# Matching a helical minibinder to the surface of EsaK

The site considered here on EsaK, a Burkholderia protein, mixes hydrophobic helical faces with acidic and basic side chains. A binder must cover the nonpolar surface without crowding it, while accommodating charges that are costly to remove from water. The starting design is a 64-residue minibinder made of two helices joined by a loop.

Target sequence: MTALPISITYLPGPLPAESLIPAATLASYFDAASIIERAQARAASLLERAQSTLADAERDACRLREDAHRQGLADAAAELERARQDLIGETVQWLVDEADLEARIASQLDERLRLLIVSVVEPYLRNCDAVELLLEQVRACISADPGASPLALRVGTANAERIRAAVRDEPRVRVTVDAALCAIEARLESPHAIVHFDPDRHLELLLSRLRADAPKSSNDDEPN

Starting binder sequence: SRRTREKARDVDSALMRFIEAMASIAESGEANSPSGARRIFEKVQDLLEAIDEFDEAVEEARKR

The two are predicted to dock like this:
């Protein structure tokens, strides 16, 4: 196949009206096309470089975030080990038999441990992917259902496509969108039961147990 | 009391297993995984149960 001796370029501007094109007019058309072609190539190069820089920055940010999360968990484990030595390992072995002192030590141990555990657990679990946590709970519930009965999984709008893709391998499960549900809220419905999933509420309940919430009967509210 | 010390050691053991789980998750590729989070939930629940039993033993000692 023989290449053309002249490359074919789309010319900007109006088409010449005459069948013969003067040499000066043709040169003007090629000059204008060359300028536009170079400008377009420069714009495409700048866009490609900007996209590459953004992709590199996103990858670097993701790596840094993952490394910080890992290091944070390791640092928290080391801090908890030091606290264990200070609060439990040595002191517990020397608990005295006098009831008032023992109760005071036990109360401080309980309070200090709960606060330390919250300081680790809350940031770790809040940084986890909430959709993946939801899916883990749903899959466990599906596995616990022994039948072949069809299951309806109702999910919020924001994550419906991601959830639908994630449960594609579950032929029993049909995903439907319920706009009344929050983004990470779900409801698994079977002929016998409805199971509600709310990972944010589950986290708040766990944190509430760790914080040992005070009874409502504080001095300000209920004298009787 | 002896029972109070035994329950305090149970708290120590549960805390040690929680710390070991945290370290294991940090060394693995599971730091942001749902399985890592589930292990943490489980170990915290175990620790809370041990703390509750310790508190119960303290309360029983006070009633004597």
């Amino acid at each position: 196949m023989t290449a053309l001796p002249i490359s074919i370029t789309y010319l900007p501007g109006p088409l010449p009206a005459e069948s013969l094109i003067p040499a000066a007019t043709l040169a003007s058309y090629f000059d204008a096309a060359s300028i536009i072609e170079r400008a377009q190539a420069r714009a495409a190069s700048l866009l490609e470089r900007a996209q590459s820089t953004l992709a590199d920055a996103e990858r670097d940010a993701c790596r840094l975030r993952e490394d910080a999360h890992r290091q944070g968990l390791a640092d928290a484990a080391a801090e908890l080990e030091r606290a264990r030595q200070d609060l439990i390992g040595e002191t517990v072995q020397w608990l005295v038999d006098e009831a008032d002192l023992e109760a005071r030590i036990a109360s401080q141990l309980d309070e200090r441990l709960r606060l330390l555990i919250v300081s680790v657990v809350e940031p770790y679990l809040r940084n986890c992917d909430a959709v993946e946590l939801l899916l883990e709970q749903v899959r466990a519930c599906i596995s616990a259902d022994p039948g072949a009965s069809p299951l309806a999984l109702r999910v919020g709008t924001a994550n419906a496509e991601r959830i639908r893709a994630a449960v594609r391998d579950e032929p029993r499960v049909r995903v439907t969108v319920d706009a009344a549900l929050c983004a990470i809220e779900a409801r698994l419905e079977s002929p016998h039961a409805i199971v509600h999933f709310d990972p944010d509420r589950h986290l708040e309940l766990l944190l509430s147990r760790l914080r040992a919430d005070a009874p409502k009967s504080s001095n300000d509210d209920e004298p009787n | 009391s002896r029972r109070t010390r035994e329950k305090a050691r149970d708290v120590d053991s549960a805390l040690m297993r929680f710390i070991e789980a945290m370290a294991s998750i940090a060394e693995s590729g599971e730091a942001n995984s749902p399985s890592g989070a589930r292990r943490i939930f489980e170990k915290v629940q175990d620790l809370l149960e041990a703390i509750d039993e310790f508190d119960e033993a303290v309360e029983e000692a006070r009633k004597r």

All structures and binding effects described here are computed, and none has been measured. Each round applies several mutations to the reference, the best design so far, so its outcome belongs to the whole set.

## Round 1: T4V, A21L and V44A

The combination of T4V, A21L and V44A is predicted to be deleterious and is discarded. In the reference, binder Thr4 hydrogen-bonds to target Glu102, binder Val44 rests against target Leu206, and binder Ala21 has no steady partner. Removing a hydroxyl and shrinking a nonpolar side chain could both be costly, but the variant cannot be placed reliably on the target.

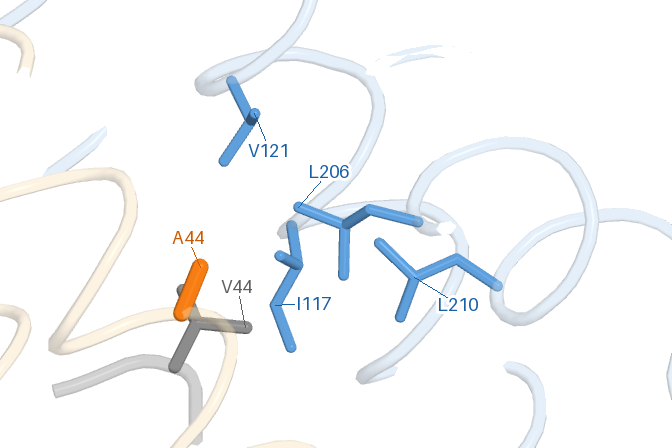
V44A beside target Ile117, Val121, Leu206 and Leu210, with the old side chain gray, the new one orange and target residues blue. The close-ups each come from a single predicted structure, whose polar contacts are dashed; the text counts only contacts that most of the models share.

## Round 2: L15S, A26Q and I51A

Computed binding goes down with L15S, A26Q and I51A, and the reference stands. Binder Leu15 originally lies against target Arg84 and Leu113, binder Ala26 meets target Leu73 and Ala74, and binder Ile51 grazes target Asp110 and Arg114. Lost hydrophobic surface is a plausible cause, although no dependable model of the new complex supports it.

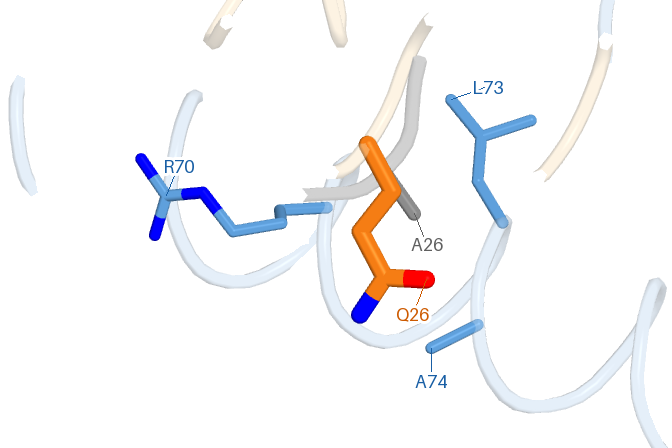
A26Q with target Arg70, Leu73 and Ala74.

## Round 3: S1W, A26D and I51K

Together, S1W, A26D and I51K are predicted to destabilize the complex, so none is kept. Binder Ser1 bonds to target Glu102 through its backbone, which tryptophan could in principle also do. The other mutations put charges at nonpolar positions, one facing target Leu73 and Ala74. Desolvating these may be costly, though the variant's placement is uncertain.

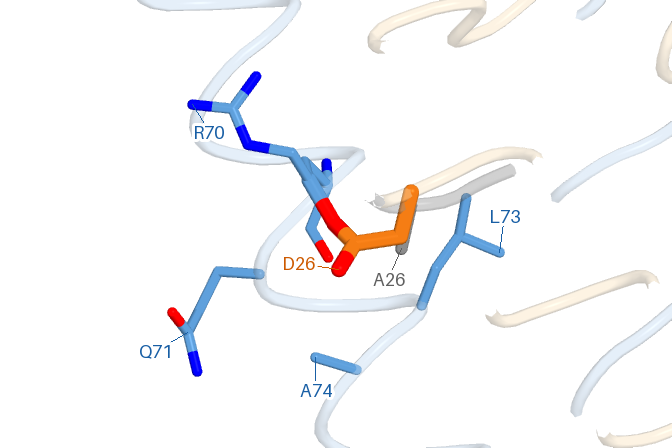
A26D near target Arg70, Gln71, Leu73 and Ala74.

## Round 4: R5K, M22L and R62S

The set R5K, M22L and R62S is predicted to be roughly neutral and is not adopted. Binder Met22 occupies a hydrophobic patch around target Leu73, Ala77 and Leu80, binder Arg5 meets target Leu95, and binder Arg62 is peripheral. Lysine and leucine preserve charge and hydrophobicity respectively, which may explain the tolerance, but their contacts remain unresolved.

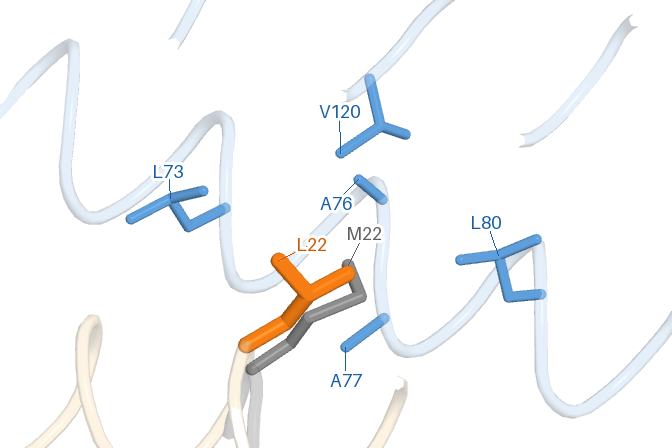
M22L among target Leu73, Ala76, Ala77, Leu80 and Val120.

## Round 5: R5Q, F18Y and N32D

Predicted affinity decreases with R5Q, F18Y and N32D, leaving the reference unchanged. Binder Phe18 sits among target Leu80, Ile117 and Val121, where an added hydroxyl might lack a partner. Binder Asn32 hydrogen-bonds to target His69, and an aspartate there might be repelled by nearby target Glu66. Without a trustworthy structure for the variant, both ideas are conjecture.

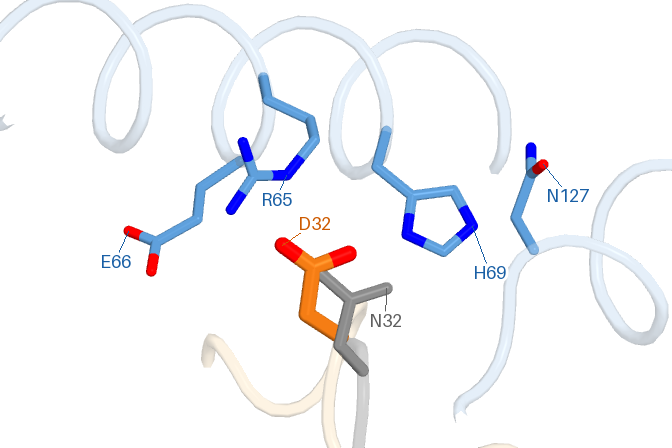
N32D with target Arg65, Glu66, His69 and Asn127.

## Round 6: M16E, I51L and D55R

With M16E, I51L and D55R, predicted affinity increases greatly, and this design becomes the reference. Binder Asp55 sits close to a like charge, target Asp110. Arg55 forms a salt bridge there instead and hydrogen-bonds to the backbone of target Ala212, although it also approaches the positive target Arg114.

Binder Glu16 turns a marginal contact with target Arg84 into a salt bridge. Binder Leu51 settles against target Leu113 and Arg114, with a backbone hydrogen bond to the latter. Better charge pairing and closer packing probably both contribute, but their shares cannot be separated.

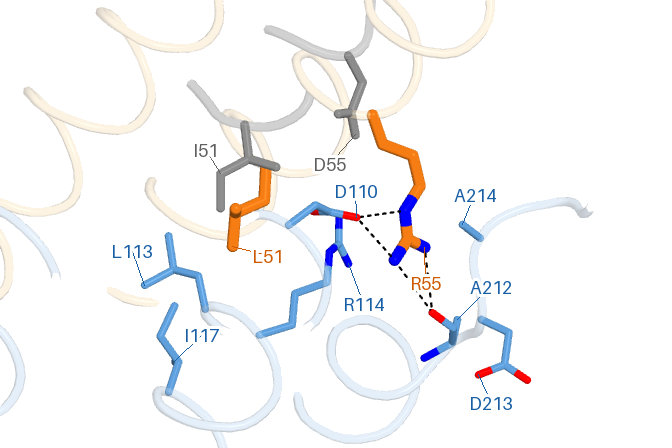
D55R and I51L with target Asp110, Leu113, Arg114, Ile117 and the Ala212 to Ala214 loop.

## Round 7: S35R, L48W and R62Y

The predicted effect of S35R, L48W and R62Y is strongly negative, and they are dropped. Binder Leu48 fits against target Leu206, Arg209 and Leu210, where an indole ring may be too large. Binder Ser35 contacts target Glu136, while binder Arg62 only brushes target Ser217. The variant has no well-defined binding mode, so crowding remains an inference.

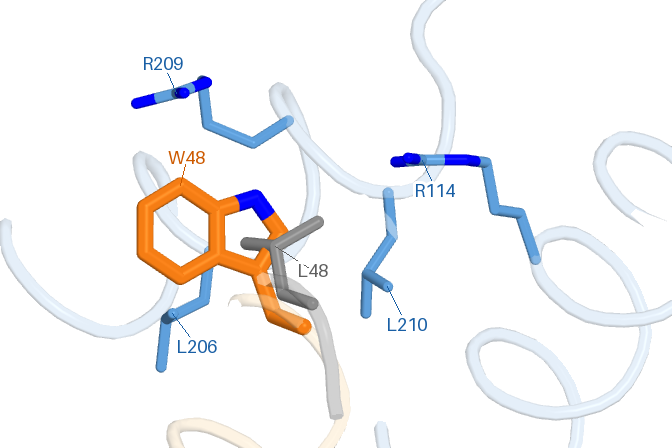
L48W beside target Arg114, Leu206, Arg209 and Leu210.

## Round 8: A8L, E16L and P34E

Introducing A8L, E16L and P34E is predicted to be deleterious, and the reference is retained. Binder Leu8 gains contact with target Val92 and Leu109. However, binder Leu16 touches target Arg84 without the former salt bridge, and binder Glu34 brings a negative charge close to target Glu136. The electrostatic costs appear to outweigh the added packing.

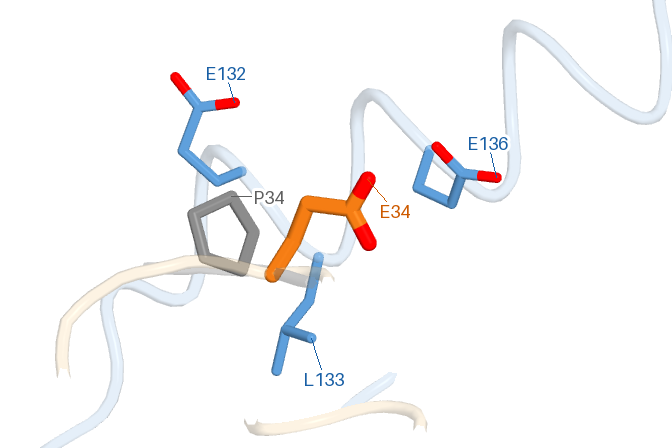
P34E with target Glu132, Leu133 and Glu136.

## Round 9: R38L, F41I and Q45E

Computed binding goes up with R38L, F41I and Q45E, and all three enter the reference. Binder Leu38 gives up arginine's salt bridge to target Glu136 but lies across target Leu133, Glu136 and Gln137. Binder Glu45, replacing a loosely engaged glutamine, hydrogen-bonds to target His202 and contacts target Leu206. Binder Ile41 retains only target Leu125 from phenylalanine's broader patch. The gains at positions 38 and 45 may compensate for that loss.

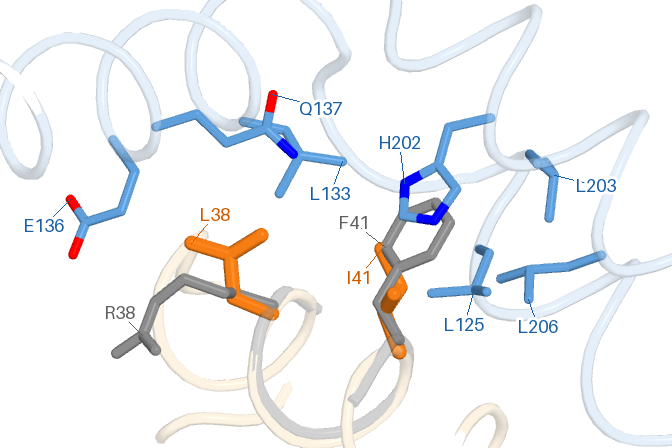
F41I and R38L with target Leu125, Leu133, Glu136, Gln137, His202, Leu203 and Leu206.

## Round 10: I19L, L48Q and E59L

I19L, L48Q and E59L are predicted to destabilize the complex severely and are rejected. Binder Leu19 keeps target Ala77, Leu80 and Glu81 but loses Arg84, against which binder Glu16 also stops packing. Binder Gln48 hydrogen-bonds to target Arg209 and the Leu206 backbone, and binder Leu59 still meets target Pro215. An amide among leucines may be unfavorable, but the contacts do not explain so large a decline.

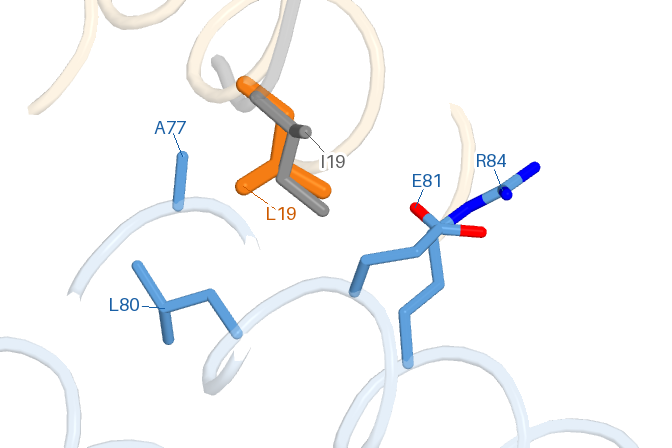
I19L facing target Ala77, Leu80, Glu81 and Arg84.

## Round 11: R5Y, N32S and R55L

For R5Y, N32S and R55L the predicted effect is negative, so the reference holds. Binder Leu55 remains against target Asp110 but loses both that salt bridge and the hydrogen bond to target Ala212. Binder Ser32 keeps the bond to target His69 while losing the one to the Glu66 backbone, and binder position 5 shifts from target Leu95 to Val92. The missing polar interactions are a likely cause.

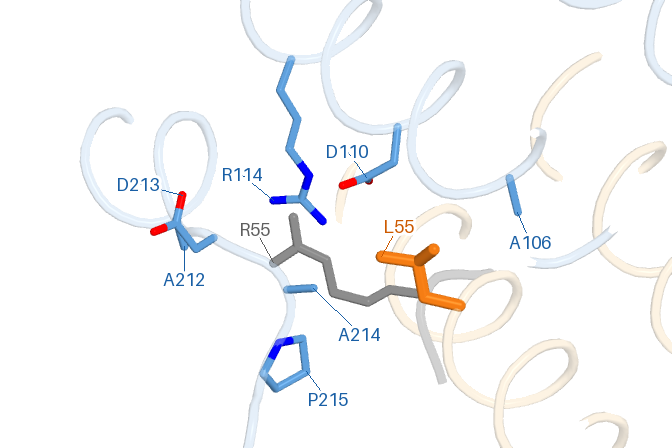
R55L with target Ala106, Asp110, Arg114 and Ala212 to Pro215.

## Round 12: N32G, P34A and L48A

N32G, P34A and L48A are predicted to be beneficial and are carried forward. Binder Gly32 exchanges asparagine's bonds to target Glu66 and His69 for a backbone hydrogen bond to target Tyr124. Binder Ala34 still contacts target Glu132 and Glu136, and binder Ala48 still reaches target Arg209 and Leu210. Smaller residues may let the helices seat more comfortably, since binder Leu15 gains target Leu80 and binder Val44 gains target Leu206, although some other contacts lapse.

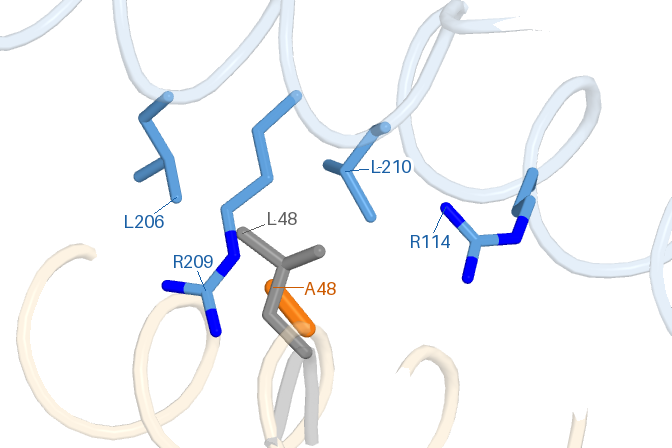
L48A beside target Arg114, Leu206, Arg209 and Leu210.

## Round 13: T4I, I25V and V44L

Computed binding is essentially unchanged by T4I, I25V and V44L, which are not retained. Binder position 4 stays marginal, binder Val25 preserves contact with target Leu73, and binder Leu44 trades target Val121 for Leu210 while keeping Leu206. These modest changes appear to rearrange the packing without improving it.

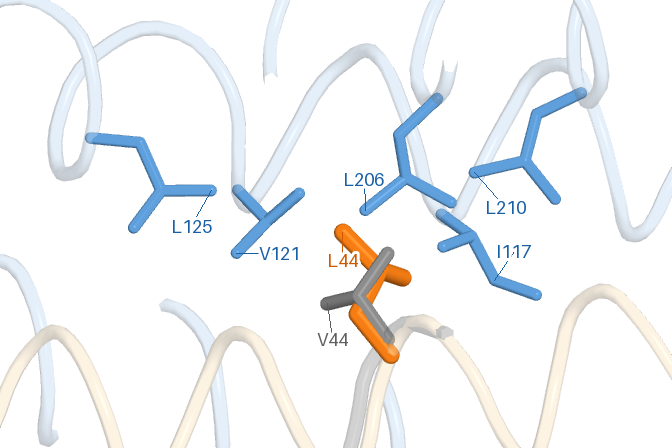
V44L among target Ile117, Val121, Leu125, Leu206 and Leu210.

## Round 14: M22W, I25F and V44L

Predicted affinity decreases with M22W, I25F and V44L, and the set is discarded. Both new binder rings reach target Tyr124, but binder Trp22 loses methionine's contact with target Leu80. Binder Leu15 also leaves Leu80, and binder Ile19 leaves target Ala77. Because V44L makes the same contacts in the neutral round 13, the aromatic pair is the likelier cause, perhaps by displacing the first helix.

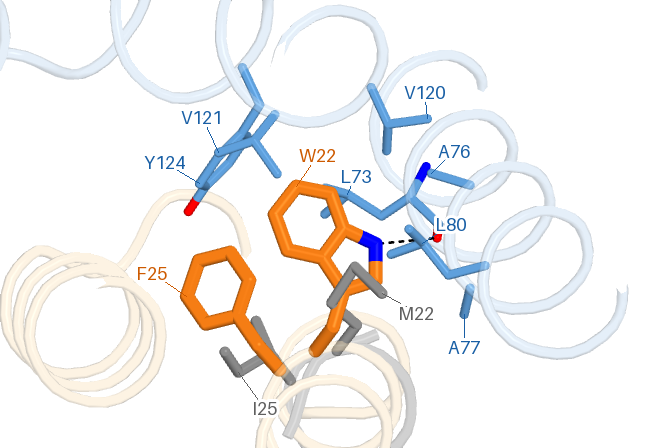
M22W and I25F with target Leu73, Ala76, Ala77, Leu80, Val120, Val121 and Tyr124.

## Round 15: R5Y, A31G and R55L

Computed binding goes down sharply with R5Y, A31G and R55L, and the reference stays. Binder Tyr5 and Leu55 forfeit salt bridges to target Glu102 and Asp110 respectively. Binder Gly31 loses alanine's contacts with target His69 and Arg70, and the neighboring backbone bond to target Tyr124 disappears. Disturbing the loop may compound the electrostatic losses. R5Y and R55L only ever occur together, so neither can be blamed alone.

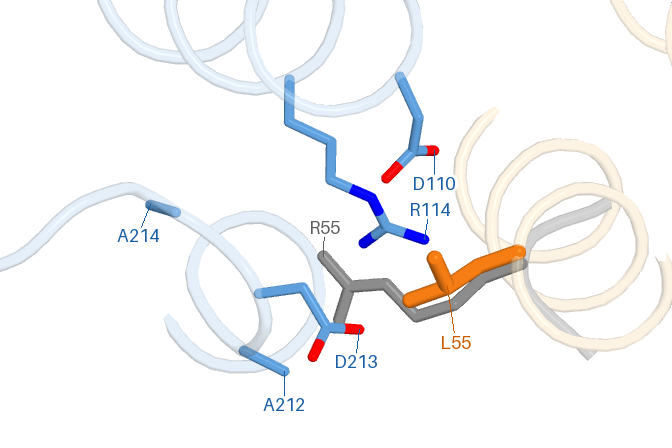
R55L near target Asp110, Arg114, Ala212, Asp213 and Ala214.

## The resulting design

The best design comes from round 12 and carries M16E, N32G, P34A, R38L, F41I, Q45E, L48A, I51L and D55R. Its predicted binding is far better than that of the starting design, and its interface is modelled with confidence.

Final binder sequence: SRRTREKARDVDSALERFIEAMASIAESGEAGSASGALRIIEKVEDLAEALDEFREAVEEARKR

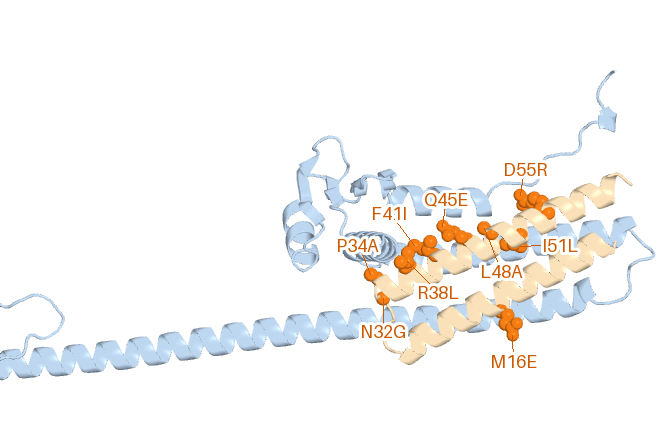
The final complex, with EsaK pale blue, the binder pale orange and side chains that differ from the start as orange spheres.

## What EsaK asks of a binder

The predictions favor a hydrophobic face of moderate bulk. Binder Leu15, Phe18, Ile19, Met22, Ile25 and Ala26 cover the target helix from Leu73 to Arg84. On the second helix, binder Leu38, Ile41, Val44, Leu47 and Leu51 meet target Leu133, Leu125, Val121, Ile117 and Leu113. Small residues suit binder positions 31, 32, 34 and 48, with glycine at 32 and alanine at the others.

Around this core, the predictions favor complementary polar groups: binder Asp12 and Glu16 for target Arg84, binder Arg5 and Arg55 for target Glu102 and Asp110, binder Glu45 for target His202, and binder Glu49 and Asp52 for target Arg209.

Although no mutation is tested alone, the predictions argue against removing the charges at binder positions 16 and 55, placing acid at 34, putting aromatic rings at 22 and 25, making 15 or 26 polar, or using tryptophan or glutamine at 48.